Designing a minibinder against a Caulobacter DUF6894 protein

A tyrosine sits in a loop of the target, flanked by acidic residues and close to a helix bearing leucines and an alanine. It marks one edge of the site on a DUF6894 domain-containing protein from Caulobacter, which is addressed here with a helical minibinder of 75 residues. None of these binders has been made or assayed, and all structures and outcomes are computed.

Target sequence: MPRFHFEAQGSERFPDPEGVELRNLTAARREAARLAAALVRDYPEVFAEPRSWRMCILDDDGNTLEAQPFDALDLKPNANDD

Starting binder sequence: SIEDRVENIVKMLKEGKPKEAYYDLSIILFRYERSGNKDLAIELLKELIEALKDVESENAKNMRRDAKKKLKDLQ

Predicted complex (target, then binder):
């Protein structure tokens, strides 16, 4: 499975050097949305302004495949994810 | 290992990198919970709370407080 890295970018850059293997980019988009939601929920003193932060999805070569503001990510509950 | 991850978080706090330490903690916990390893998330938090007891900084006190709160939510 391809490996994706999730880097938070805003006033700073927070890399994800380990990454995680996911089936495809669609899965990576869902992971990015869930991670962004968890960060805002659990660590609001760092991520208090979600519009100021982007979740970036990178491949193993360091190429940015996609970057979305935290507030533009689909954070709705997904019944398939339970 | 959990011990290695806790040591790295504490190291980042001692280096004056609290936001990086919070991000690292967040992504580790997120992955444990998503993989169904809630017991590992609980163990990580318990080890972190103990390790931060001896770190004399406002950032360590803050993270220890936040870790205790997260642990309570998971239990």
């Amino acid at each position: 499975m391809p490996r994706f890295h999730f880097e938070a970018q805003g006033s700073e850059r927070f890399p994800d050097p380990e990454g995680v293997e996911l089936r495809n980019l669609t899965a990576a988009r869902r992971e990015a949305a869930r991670l962004a939601a968890a960060l805002v929920r659990d660590y609001p003193e760092v991520f208090a302004e979600p519009r100021s932060w982007r979740m970036c999805i990178l491949d193993d070569d360091g190429n940015t495949l996609e970057a979305q503001p935290f507030d533009a990510l689909d954070l709705k509950p997904n019944a398939n994810d339970d | 290992s959990i011990e290695d991850r806790v040591e790295n978080i504490v190291k980042m706090l001692k280096e004056g990198k609290p936001k990086e330490a919070y991000y690292d903690l967040s992504i580790i916990l997120f992955r444990y919970e998503r993989s169904g390893n809630k017991d590992l998330a609980i163990e990580l938090l318990k080890e972190l709370i103990e390790a931060l007891k001896d770190v004399e900084s406002e950032n360590a006190k803050n993270m220890r407080r936040d870790a205790k709160k997260k642990l309570k939510d998971l239990q």

At the start, the binder's second helix makes most of the contacts. Its Tyr22 rests on that loop tyrosine, target Tyr43, while its Tyr23, Ile27 and Phe30 lie against a largely nonpolar surface that includes target Phe14, Leu35 and Leu39. Binder Arg5, Lys19, Arg31 and Arg34 form salt bridges with target Glu18, Glu12, Asp16 and Glu31, respectively. Each step edits the running best, initially this design, and is compared with it.

Step 1. Tyr22Lys gives a binder predicted to be tighter than the running best. In the second helix, the tyrosine only packs against target Tyr43. Lysine keeps that contact and adds a salt bridge to target Glu45, so a long side chain with a positive tip seems to suit a loop that is both aromatic and acidic. The edit is carried forward.

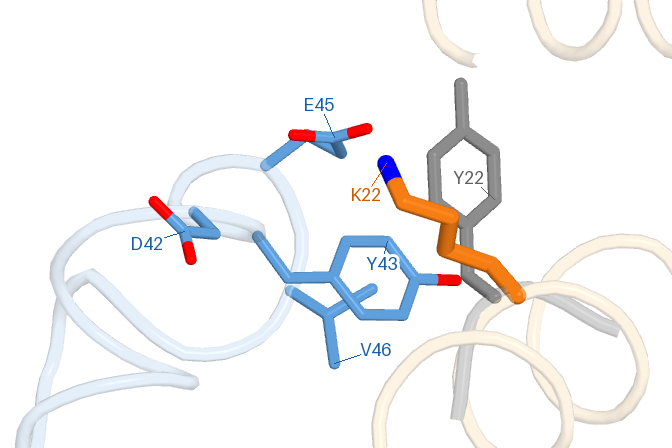
Tyr22Lys near target Tyr43 and Glu45, with the old side chain gray, the new one orange and target residues blue. Each close-up shows one of several predicted models, with close polar atoms joined by dashes; the discussion ignores those that don't recur across predictions.

Step 2. Pro18His, Glu20Phe and Arg34Lys together probably make a worse binder, by prediction. All lie in the second helix. Position 18 has no steady target contact either way, Phe20 extends the packing from target Phe14 to Pro15, and Lys34 keeps the bridge to target Glu31 but no longer lies against the target's own Arg34. These contacts do not single out a cause, and the edits are dropped.

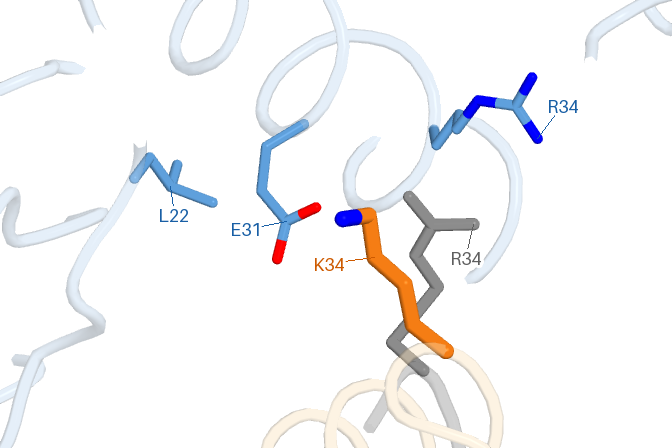
Arg34Lys beside target Leu22, Glu31 and Arg34.

Step 3. Lys70Phe, placed in the running best, shifts predicted binding favorably. The lysine, in the fourth helix, has no steady partner, whereas phenylalanine packs against target Asp42 and Tyr43. Binder Asp66 now also touches Tyr43 and hydrogen-bonds to it. The gain plausibly comes from drawing another helix onto this tyrosine, and Phe70 is kept.

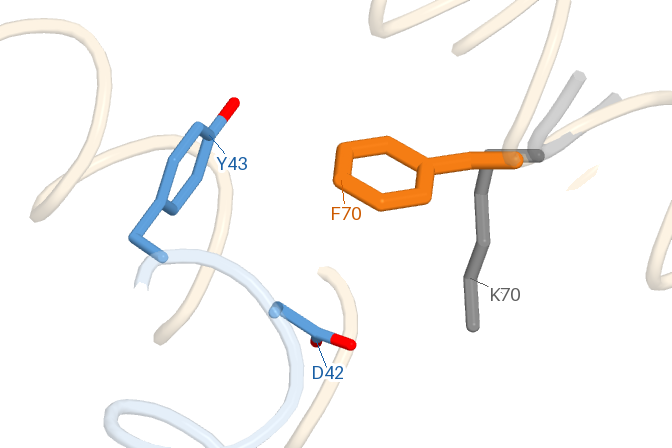
Lys70Phe beside target Asp42 and Tyr43.

Step 4. Carrying Arg5Phe, Glu20Lys and Phe70Leu, the modelled complex appears far less stable than the running best. Phe5, in the first helix, forfeits the bridge to target Glu18, though binder Arg31 takes up that partner. Lys20 still touches target Phe14. The smaller Leu70 only grazes target Asp42 and Tyr43, and binder Asp66 loses its hydrogen bond. Either loss could matter, and none of the edits is retained.

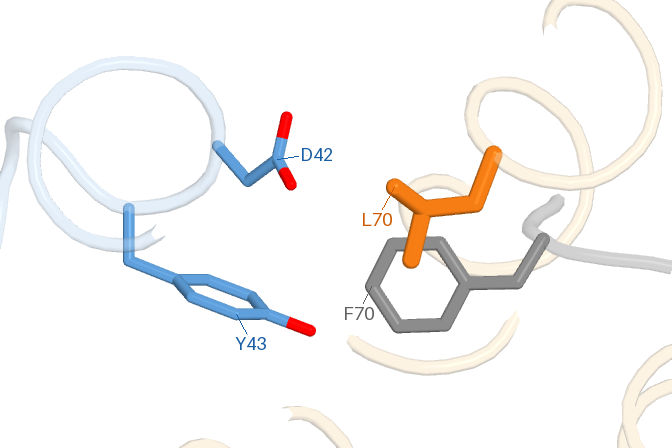
Phe70Leu beside target Asp42 and Tyr43.

Step 5. Arg34Phe leaves the binder likely much looser in the prediction. The arginine pairs with target Glu31 and lies against target Arg34 despite their like charges. Phenylalanine packs on target Val20, Leu22 and Glu31 but cannot form a salt bridge. Nonpolar contact appears a poor substitute here, so the arginine stays.

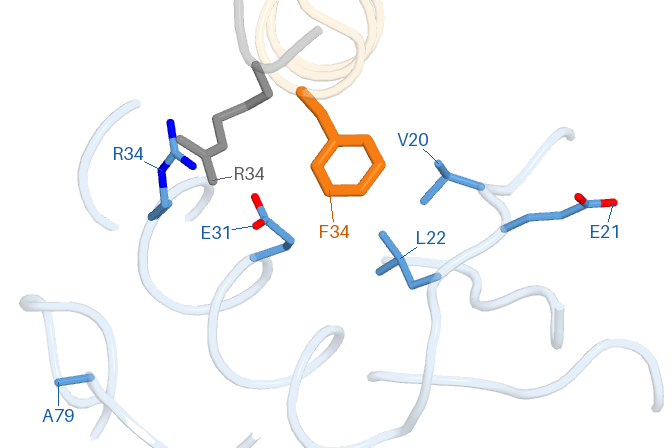
Arg34Phe among target Val20, Leu22, Glu31 and Arg34.

Step 6. Lys19Ser, Glu20Arg and Tyr23Met are expected to yield a worse binder. Ser19 gives up the bridge to target Glu12, while Arg20 removes a like-charge pairing with it. Met23 reaches target Tyr43, Val46 and Phe47 but lacks the hydroxyl that bonded to the backbone of target Phe6. Binder Ile27 also loses its packing. The new contacts seem not to repay these losses, and the set is discarded.

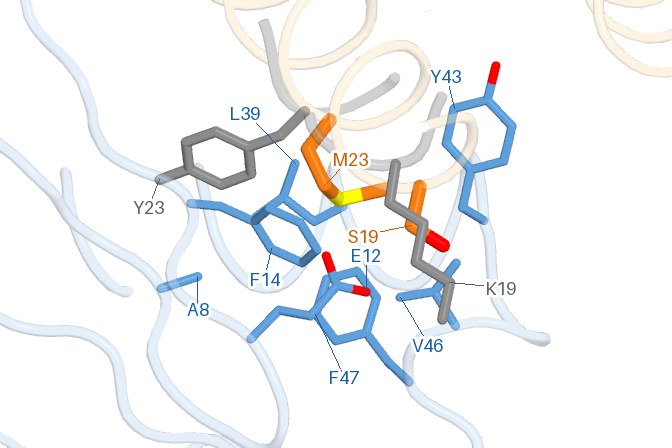
Tyr23Met and Lys19Ser near target Glu12, Phe14, Leu39 and Tyr43.

Step 7. Glu20Lys, Phe30Leu and Phe70Tyr shift computed binding very unfavorably. Phe30, in the second helix, spans target Glu31, Arg34 and Leu35, whereas leucine merely brushes Glu31. Tyr70 hydrogen-bonds to target Asp42 but leaves Tyr43, and Lys20 stays on target Phe14. Binder Lys22 also loses its salt bridge. With several contacts weakened at once, no edit can be blamed individually, and all are dropped.

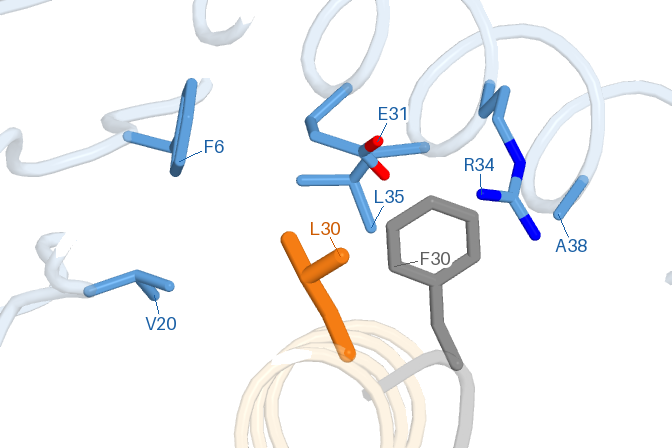
Phe30Leu facing target Glu31, Arg34, Leu35 and Ala38.

Step 8. With Ile27Val, Phe30His and Ser35Ala, the predicted complex appears about as stable as the running best. The shorter Val27 retreats from target Asp16 and Leu35. His30 keeps a flat ring against target Arg34 and Leu35, reaches Ala38 and hydrogen-bonds to Glu31. Position 35 has no steady partner before or after. New hydrogen bonds from binder Tyr23 and Ser26 may help offset the lost packing. The running best is unchanged.

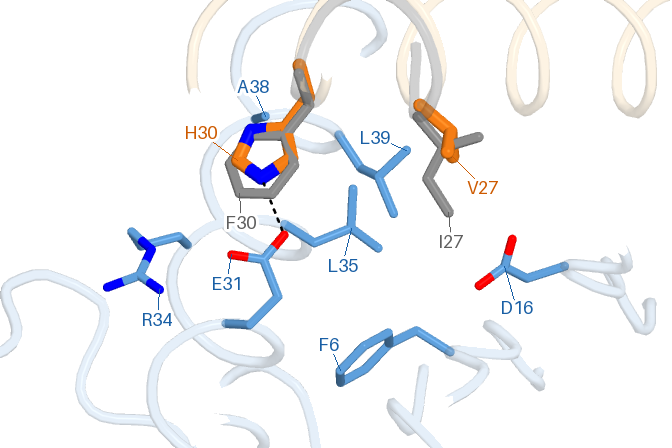
Phe30His and Ile27Val near target Asp16, Glu31, Leu35 and Ala38.

Step 9. Ile27Val alone gives a binder predicted to be on par with the running best. Valine, one carbon shorter, still packs on target Leu35 but loses target Asp16, which suggests that this second contact contributes little. Isoleucine remains in place.

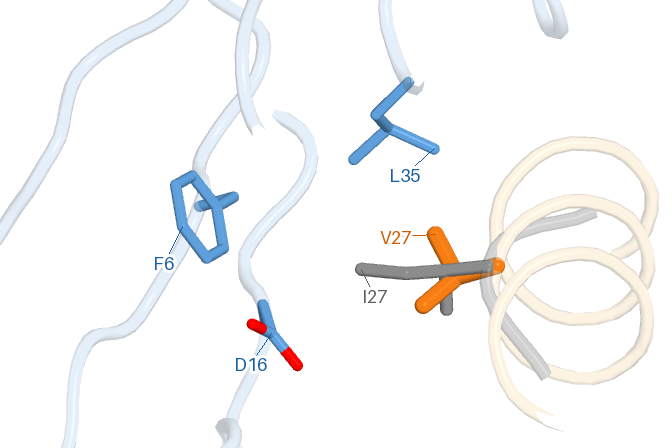
Ile27Val near target Phe6, Asp16 and Leu35.

Step 10. Asp66His probably makes a much worse binder, according to the prediction. Both side chains pack against target Tyr43 from the fourth helix, but only aspartate hydrogen-bonds to it. A carboxylate is a good acceptor for a tyrosine hydroxyl, and the bulkier histidine may be unable to match its geometry. Asp66 stays.

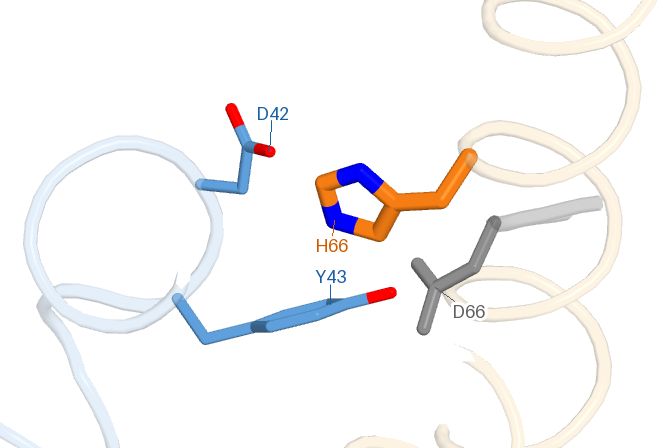
Asp66His beside target Asp42 and Tyr43.

Step 11. Arg34Met, Glu47Gln and Arg64Glu move predicted binding in the unfavorable direction. Met34 touches target Val20 and Glu31 without the arginine's salt bridge. Positions 47 and 64, in the third and fourth helices, have no steady target contact in either form. The lost bridge is the natural suspect, although this step does not isolate it. The edits are set aside.

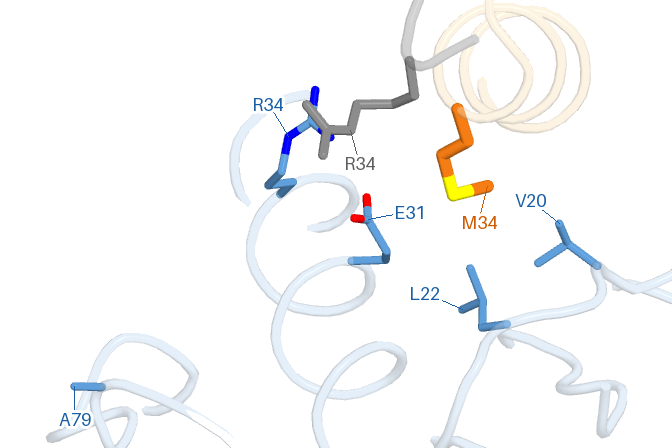
Arg34Met among target Val20, Leu22, Glu31 and Arg34.

Step 12. Carrying Ile27Val, Arg34Phe and Asp66His, the computed complex appears far less stable. Val27 holds on to target Leu35, Phe34 scarcely reaches target Glu31, and His66 lacks the hydrogen bond to target Tyr43. The result agrees with the separate edits, one neutral and the others costly, and the combination is dropped.

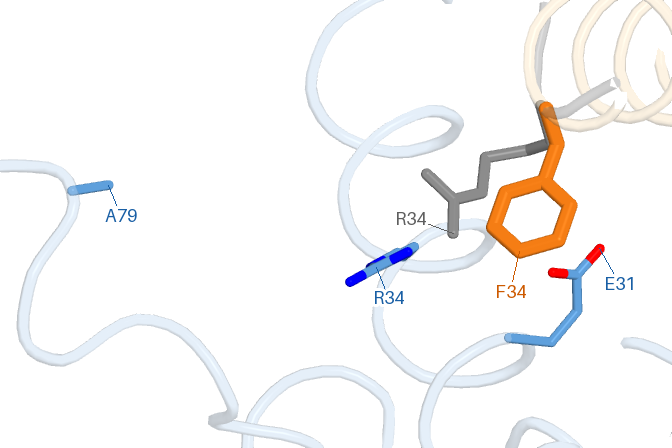
Arg34Phe near target Glu31, Arg34 and Ala79.

Step 13. Arg5Lys, Lys19Asn and Ser35Ala give a binder predicted to be tighter than the running best. Lys5 preserves the bridge to target Glu18. Asn19 exchanges the bridge to target Glu12 for a hydrogen bond and packs on target Val46 as well as Phe14, while Ala35 remains without a steady partner. Binder Glu20 no longer sits close to the like-charged Glu12, which may relieve repulsion. The credit belongs to the group, and all three edits are carried forward.

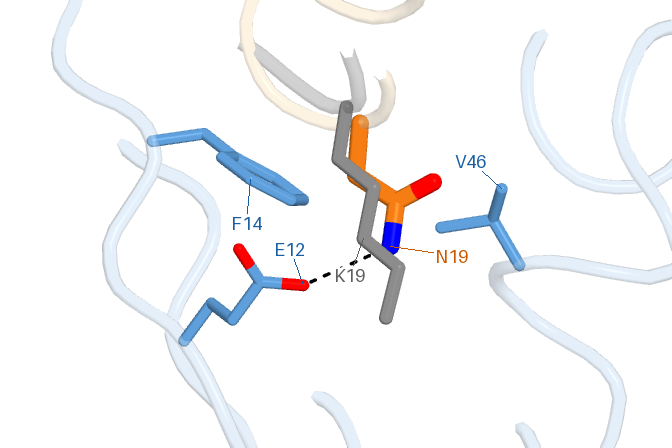
Lys19Asn beside target Glu12, Phe14 and Val46.

Step 14. Arg34Phe, applied to this updated design, is expected to make a far worse binder. The ring packs on target Leu22 and Glu31, but the salt bridge and the contact with target Arg34 disappear. The repeated result suggests that the preference for arginine survives changes elsewhere, and it is retained.

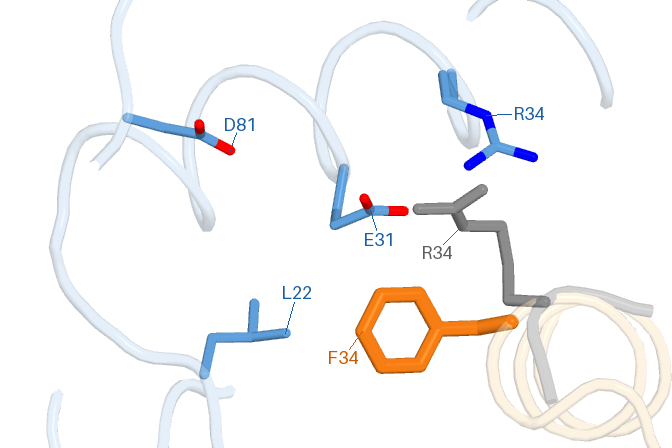
Arg34Phe near target Leu22, Glu31 and Arg34.

Step 15. Phe30Met, placed in the running best, shifts modelled binding unfavorably. Methionine keeps target Arg34 and Leu35 but loses Glu31, and binder Asp66 parts from target Tyr43. Taken with the leucine and histidine variants, this hints that a flat ring seats best against this target helix. Phe30 stays.

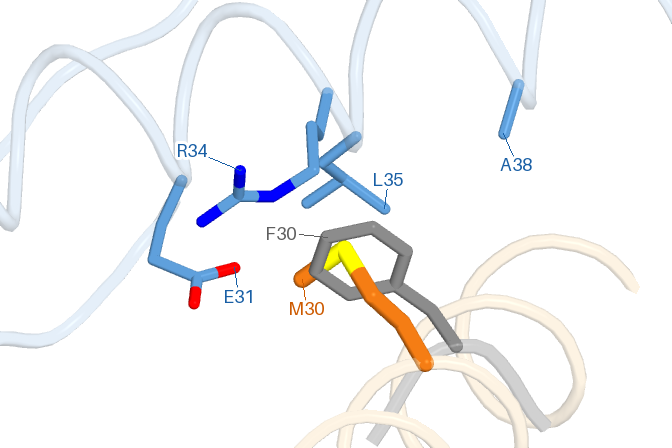
Phe30Met facing target Glu31, Arg34, Leu35 and Ala38.

Step 16. With Asp4Asn, Asn8Tyr and Ser26Gly, the predicted complex appears more stable than the running best. Positions 4 and 8, in the first helix, have no steady target contact, and position 26 only skims target Leu39 and Tyr43 as either residue. Elsewhere, binder Phe30 gains target Ala38 and binder Glu33 bridges to target Arg41, though binder Asp66 nears the like-charged target Glu45. Removing the serine side chain might let the second helix settle closer, but no variant tests this alone. All three edits are kept.

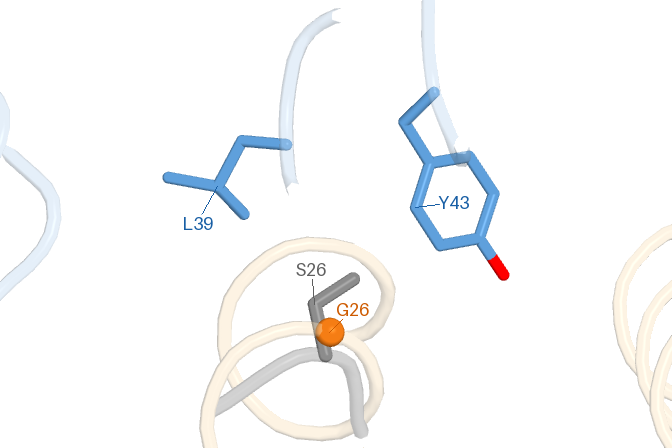
Ser26Gly facing target Leu39 and Tyr43.

Step 17. Leu25Gln leaves the binder likely on par with the running best in predicted binding. The leucine, in the second helix, hardly meets target Tyr43, whereas glutamine hydrogen-bonds to it. However, binder Asp66 lets go of that tyrosine, and the bridge from binder Glu33 to target Arg41 is lost. One bond seems to be traded for others, and the edit is not adopted.

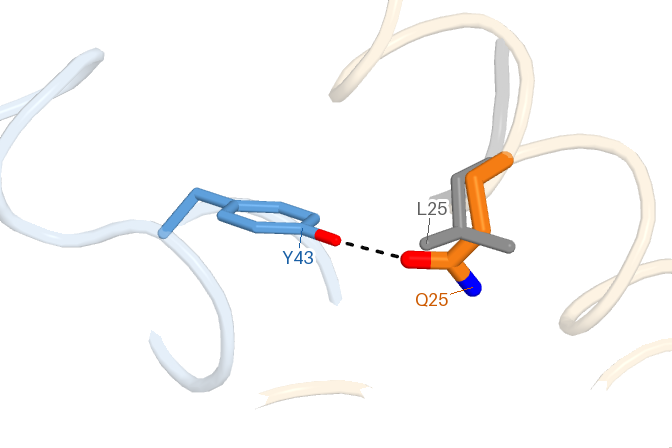
Leu25Gln beside target Tyr43.

Step 18. Glu20Val, Lys22Ala and Leu25Ile are predicted to make a much worse binder. Val20 keeps target Phe14 but loses Pro15, and Ile25 stays marginal to target Tyr43. Ala22 still touches Tyr43 but loses target Val46 and the bridge to Glu45. Binder Glu33 and Asp66 lose their bonds too. The result fits the earlier benefit of Lys22 without isolating it, and the edits are dropped.

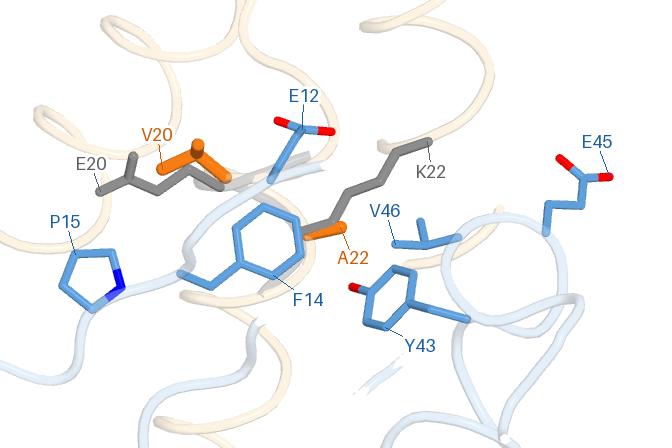
Lys22Ala and Glu20Val near target Phe14, Pro15, Tyr43 and Glu45.

The best design overall is the one from step 16, which is predicted to bind far better than the start, with a confidently modelled interface. It carries Asp4Asn, Arg5Lys, Asn8Tyr, Lys19Asn, Tyr22Lys, Ser26Gly, Ser35Ala and Lys70Phe.

Final binder sequence: SIENKVEYIVKMLKEGKPNEAKYDLGIILFRYERAGNKDLAIELLKELIEALKDVESENAKNMRRDAKKFLKDLQ

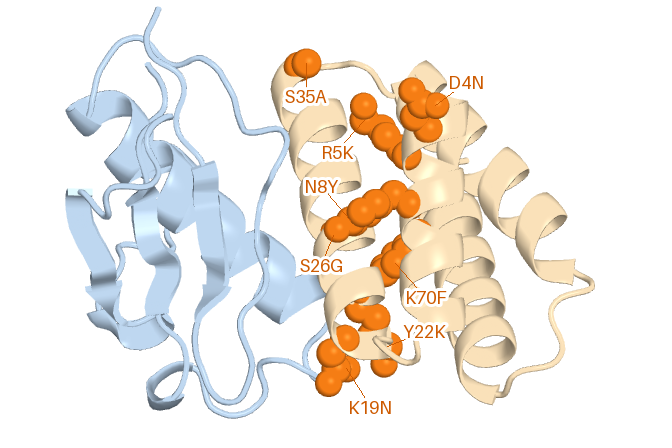
The whole final complex, with the target pale blue, the binder pale orange and side chains that differ from the start as orange spheres.

The predictions favor a binder that surrounds target Tyr43 from both its second and fourth helices. Binder position 22 does well with lysine, which also reaches target Glu45, position 66 with a hydrogen-bonding aspartate, and position 70 with a phenylalanine ring. Along the second helix, they favor arginine at 34, paired with target Glu31, and a flat ring at 30, while either isoleucine or valine serves at 27.

The best design also keeps Tyr23 bonded to the target backbone, Lys5 and Arg31 paired with target Glu18 and Asp16, Asn19 bonded to target Glu12, Glu33 paired with target Arg41, and glycine at 26, although none of these is tested alone. The clearest things to avoid, as computed, are phenylalanine at 34, histidine at 66 and methionine at 30. More generally, the predictions favor added packing that preserves the existing salt bridges and hydrogen bonds over packing that replaces them.